A minibinder against an interleukin-17F-like protein

The starting design is a 91-residue minibinder modelled against an interleukin-17F-like protein from Hemiscylliidae.

Target: MLLLVDQLCCTKGERHRYHRSQRGNHQLPPFPISESEAQAHFSRLDSELSKSTGCVEEKGTPQDYSSLSLSPWKYRVCTDPNRYPPEIREAQCLRKDCLIPGMKSSPNIRIHLDSIPLSYTMDVWYRRRSGGRIQLIRTTQEVPIGCTCVRQRRLRH

Starting design: MSDDVILEFDDEETARIFLIFLKALEEFKEDPKNEFLLGIAYYIAKKLYKIMKDSKSDPDNKRKMIDKLKEIMKEILEKNGILDEIIDVFQ

Backbone model:
């Protein structure tokens, strides 16, 4: 929560406050939103948290990098109704090694290129029952976004 | 930065609505000039405030939850030049 606020409001710059000395004709901030629109949007967000835990493979397109890469991957959407965000799109490498273009009649048959995930660290929030209460916990999760080719690391010789 | 427990709720529904609030905030964060998304966050914050204010839970925890909600909205409203309006609405 504070992290989300920090990410939103810690851009810096503090603002000079508007004094609210006037009143009489002001009920709410000038947000162009009706109650019915707000309720509809709330219901949509609520329905997104009702999904079952699990991962579902996402269908890729023939032209995206996930299929054209020498370290190809597929996407899956993993859902956890006790986590925010409830859905995380994850990459899964299709191979342990990379496709090697131009490897013909070459002594490069011993070249090992590993296909490994590229990940970022994402803040996530969990709802957890503990001691008769519901805790909101902040933690981090590694989220793979694709795969890349690397030389086999730490070769001896 | 260490601790993992941010808030505790006495009921599942309030905790769920707070997660919906966090999701609305993230949508706004990704499109911070979108007044509709700010309005959604404000709507859900008011909904949470009413539930928390009317709650019969432990007074200290109730105050902590309300204070956290006000802090979040105050910072968002200050960034958008709407200082103090959220406090008046929540009072």
């Amino acid at each position: 929560m504070l992290l989300l606020v920090d990410q939103l409001c810690c851009t810096k710059g503090e603002r000079h406050r508007y004094h609210r000395s006037q009143r009489g004709n002001h009920q709410l901030p000038p947000f162009p939103i009706s109650e019915s629109e707000a309720q509809a949007h709330f219901s949509r967000l609520d329905s997104e948290l009702s999904k079952s835990t699990g991962c579902v493979e996402e269908k890729g397109t023939p032209q995206d990098y996930s299929s054209l890469s020498l370290s190809p991957w597929k996407y899956r959407v993993c859902t956890d109704p006790n986590r925010y965000p409830p859905e995380i799109r994850e990459a899964q490498c299709l191979r342990k090694d990379c496709l090697i273009p131009g490897m013909k009649s070459s002594p490069n048959i011993r070249i090992h290129l590993d296909s490994i995930p590229l990940s970022y660290t994402m803040d996530v929030w969990y709802r957890r029952r503990s001691g008769g209460r519901i805790q909101l916990i902040r933690t981090t999760q590694e989220v793979p976004i694709g795969c890349t080719c690397v030389r086999q690391r730490r070769l001896r010789h | 930065m260490s601790d993992d427990v941010i808030l505790e709720f006495d009921d599942e529904e309030t905790a769920r609505i707070f997660l919906i609030f966090l999701k609305a905030l993230e949508e706004f964060k990704e499109d911070p000039k979108n007044e509709f998304l700010l309005g959604i966050a404000y709507y859900i914050a008011k909904k949470l405030y009413k539930i928390m204010k009317d709650s019969k839970s432990d007074p200290d925890n109730k105050r902590k939850m309300i204070d956290k909600l006000k802090e979040i909205m105050k910072e968002i409203l200050e960034k958008n030049g709407i200082l103090d309006e959220i406090i008046d609405v929540f009072q």

The binder's first strand pairs with the target backbone at I134 and L136. Its first helix lies across target F42, L45, L49 and Y84, while its second reaches F31, A38 and H41. All structures and binding effects described here, however plausible, are computed and not measured. Each trial mutates the best design so far, called the parent, and is judged against it.

1. S57L changes a binder loop serine that has no lasting contact with the target. The mutation is expected to make little difference, and the parent stays. The leucine finds no partner either, which probably explains the result.

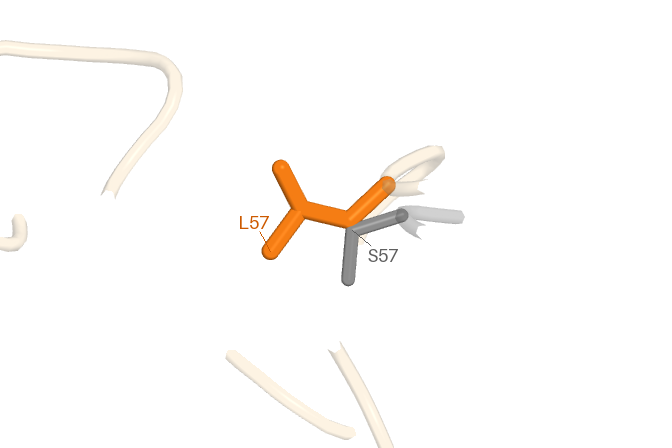
S57L, with the old side chain in gray and the new in orange; target residues, blue in other close-ups, are too distant to appear. Here and below, any dashes link polar atoms that lie close in one sampled model; a bond that most other predictions lack is treated as absent in the text.

2. L37Y/K79R alters a second-helix leucine that grazes target H41 and a third-helix lysine outside the interface. The pair is expected neither to help nor to hurt and is dropped. Binder Y37 still only grazes H41, while R79, in a shifted pose, meets target V5 and C10 and forms a salt bridge with D6. These added contacts bring no predicted benefit.

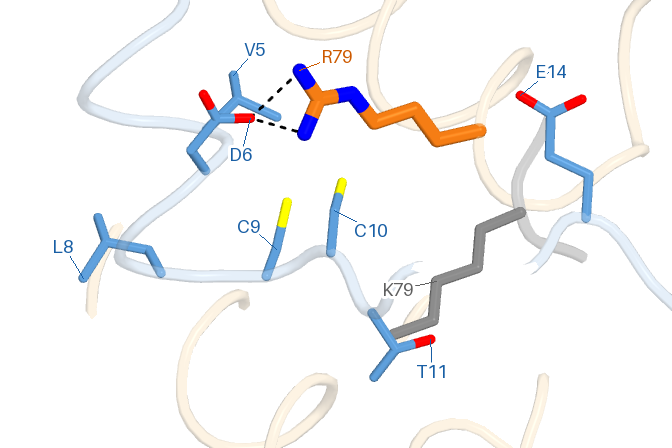
K79R, with target V5, D6, C10 and their neighbors.

3. L7A/E27L replaces a strand leucine whose backbone bonds to target L136 and a first-helix glutamate that engages target H41 and R44. Predicted binding holds level, so the parent remains. Binder A7 keeps the backbone bond, which needs no particular side chain, while L27 gives up both polar contacts and brushes target L45. Neither original side chain appears essential.

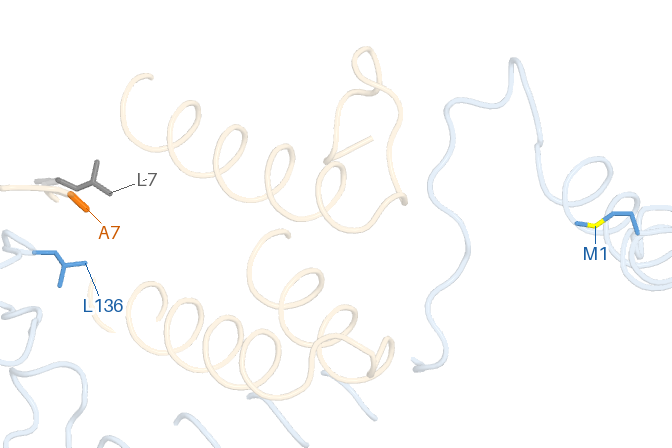
L7A, with target M1 and L136.

4. I40V shortens a second-helix residue resting against target I33, A38 and H41. No real change is expected, and isoleucine stays. Of those partners, valine keeps only H41, so a smaller hydrophobic group seems tolerable, although new contacts from binder D3 may compensate.

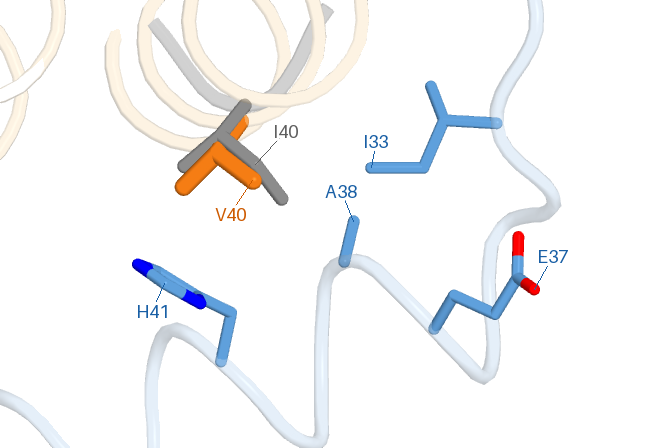
I40V, with target I33, E37, A38 and H41.

5. D4E/E12A changes a loop aspartate that touches target I137 and bonds to the R138 backbone, and a first-helix glutamate that meets target R129 and I134. The expected effect is neutral, and neither is kept. Binder E4 adds a salt bridge to R138 as A12 loses the one to R129; the two changes may cancel, or both may be minor.

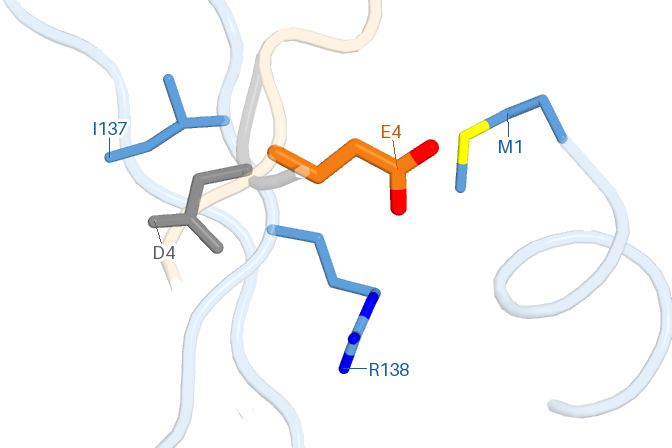
D4E, with target M1, I137 and R138.

6. D58P/D88S removes two binder aspartates, one in a loop skimming target R133 and one in the fourth helix, off the interface. The pair is expected to leave binding much as it is, and the parent stands. Neither replacement holds a target contact, suggesting that these sites contribute little.

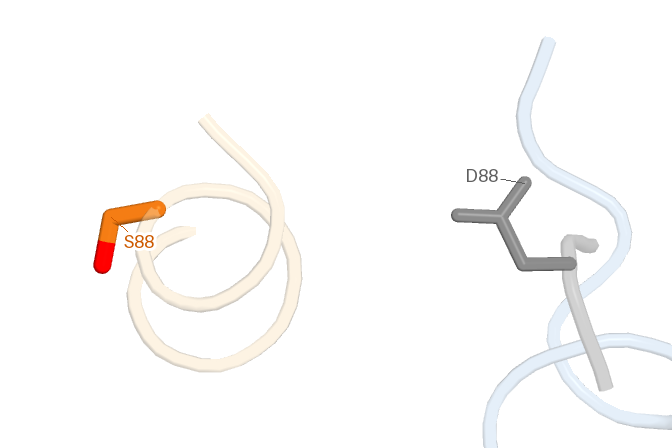
D88S, with the old binder overlaid on the new pose and no target residue near enough to draw.

7. G81V adds a side chain at a binder loop position with no regular target partner. Little change is expected, so glycine is retained. The valine also stays unengaged, and a hydrogen bond gained between binder E26 and target Y84 as the pose moves brings no evident advantage.

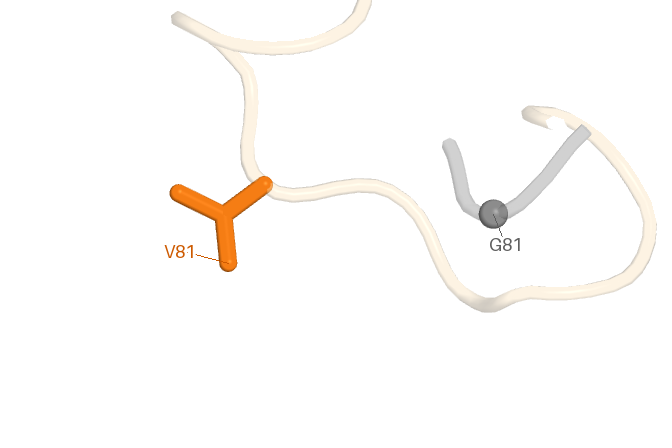
G81V, with the old binder overlaid on the new pose and no target residue in range.

8. R16Q replaces a first-helix arginine that forms a salt bridge with target D46, lies against L49, and hydrogen-bonds to S50 and the D46 backbone. The mutation is expected to help and enters the parent. Glutamine hydrogen-bonds to target D46, S50 and R127. Because this patch carries both charges, a neutral amide that can donate and accept hydrogen bonds plausibly suits it better than another positive group beside R127.

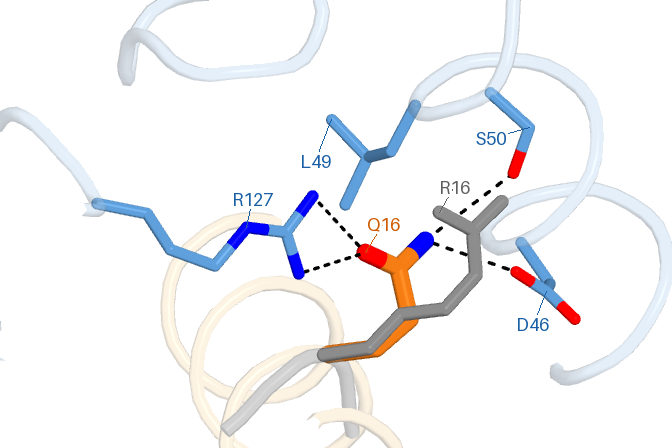
R16Q, with target D46, L49, S50 and R127.

9. D4E/L37E alters the aspartate bonded to the backbone of target R138 and the leucine at the edge of target H41. Together they are expected to hurt, and both are discarded. Binder E37 gains a hydrogen bond to H41, but E4 loses its backbone bond, and binder Q16 and I20 let go of target S50 and L49, respectively. Poorer seating may be the cause. D4E was tolerated in trial 5, which casts suspicion on L37E, but both the parent and the accompanying mutation differ.

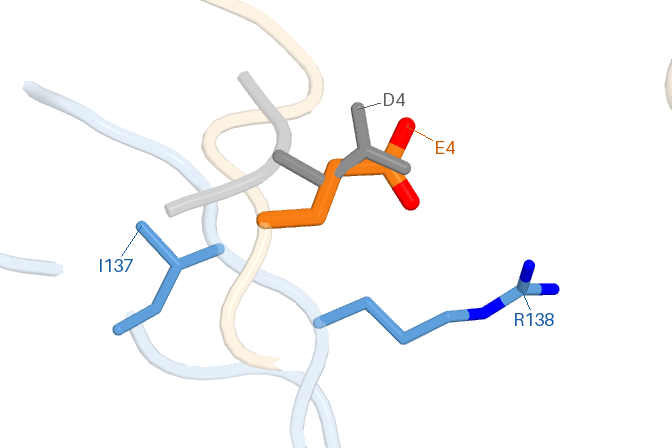
D4E, with target I137 and R138.

10. D84N neutralizes a binder loop residue in glancing contact with target Y18 and H19. Binding is expected to stay about the same, and the parent is unchanged. The asparagine has no lasting partner, consistent with a peripheral site.

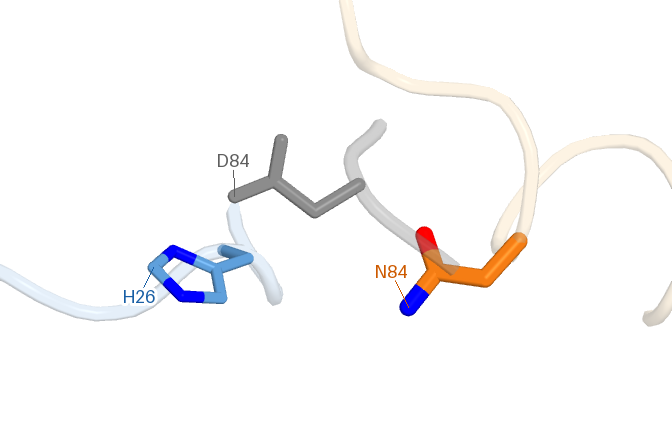
D84N, with target H26 and the old binder overlaid on the new pose.

11. I6L/I40R changes two binder isoleucines: the first contacts target W125, L136 and R138, and the second target A38 and H41. This pair is expected to hurt badly and is rejected. Binder L6 preserves the old contacts. Binder R40 reaches target I33 and hydrogen-bonds to H41, but brings its positive charge close to R44. Repulsion and bulk at a site that accepts isoleucine or valine are likely culprits, though neither mutation is tested alone.

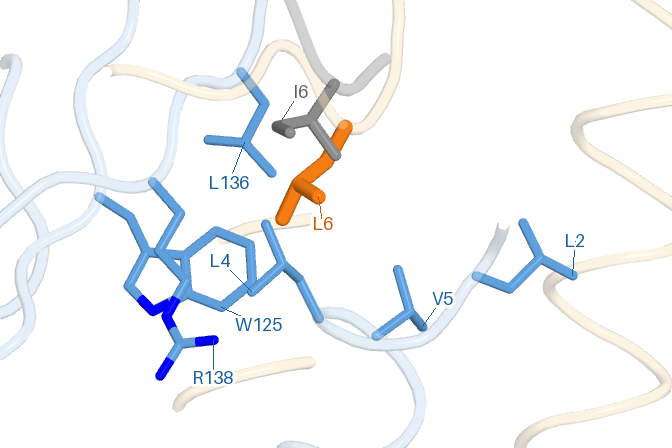
I6L, with target W125, L136, R138 and nearby residues.

12. V5N replaces a valine just before the binder's first strand, where it leans on target Q135 and I137. Expected to help, this mutation joins R16Q in the parent. The asparagine takes over the backbone pairing with target R138 from binder D4 and also makes a further hydrogen bond to it. Binder I6 now meets target Q135, and binder L7 meets target W125, so the gain may come from reseating the strand.

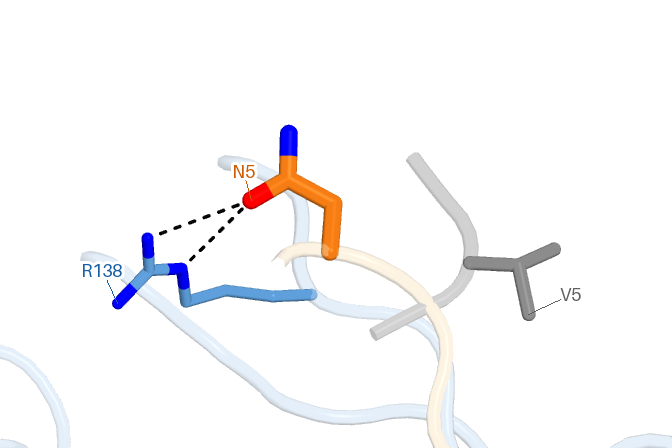
V5N, with target R138 and the old binder overlaid on the new pose.

13. L7F/Q16V changes the strand leucine beside target W125 and L136, and the glutamine bonded to target D46 and R127. The combination is expected to hurt severely, so the parent stays. Binder F7 retains the leucine's contacts, whereas V16 only skims its neighbors and has no side-chain group for hydrogen bonding. Leaving that charged patch unsatisfied is the likelier explanation, but a cost from the larger ring cannot be excluded.

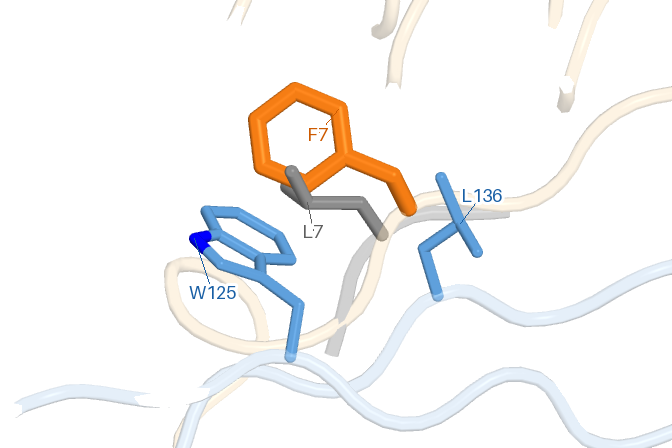
L7F, with target W125 and L136.

14. L19F/I44V enlarges a first-helix leucine touching target Y84 and L136 and trims a second-helix isoleucine on target F42. The two together are expected to help, and both are carried forward. Binder F19 spans target N82, R83, Y84, W125, R127 and L136, while V44 still meets F42. The aromatic ring probably fills this hollow more completely, although its contribution cannot be separated from the valine's.

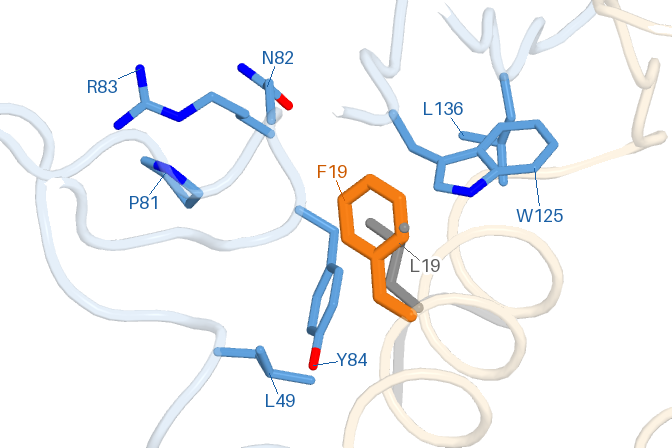
L19F, with target N82, R83, Y84, W125, L136 and their neighbors.

15. I86E puts a charge on the binder's fourth helix, at a site with no persistent target contact. No appreciable effect is expected, and the mutation is left out. The glutamate likewise engages nothing on the target, presumably the reason it matters so little.

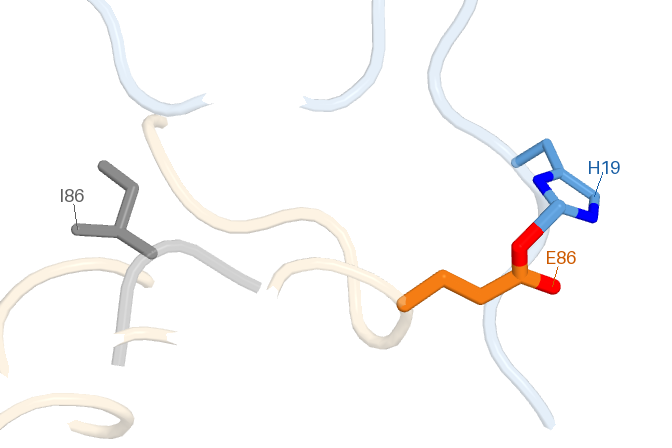
I86E, with target H19 and the old binder overlaid on the new pose.

The best design carries V5N/R16Q/L19F/I44V. It is predicted to bind far better than the starting design, and its interface is modelled with confidence.

Final design: MSDDNILEFDDEETAQIFFIFLKALEEFKEDPKNEFLLGIAYYVAKKLYKIMKDSKSDPDNKRKMIDKLKEIMKEILEKNGILDEIIDVFQ

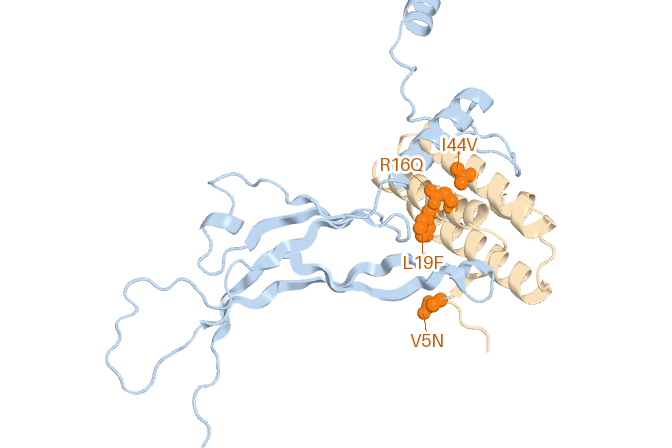
The final complex, with the target in pale blue, the binder in pale orange and the side chains of V5N/R16Q/L19F/I44V as orange spheres.

The predictions favor a binder that pairs its backbone with target I134, L136 and R138 through positions 9, 7 and 5, with asparagine preferred to valine at 5. On the first helix, they favor a neutral hydrogen-bonding side chain at 16, between target D46 and R127, and an aromatic ring at 19, against target Y84, W125 and L136, at least when valine accompanies it at 44. Aliphatic residues at binder positions 20, 40 and 44 cover the target's helical face around A38, H41, F42 and L45.

On the evidence of paired mutations, the choices to avoid are a nonpolar residue at binder position 16, a long positive side chain at 40 near target R44, and glutamates together at 4 and 37. Mutations outside the main interface offer little predicted gain, even when they add a salt bridge.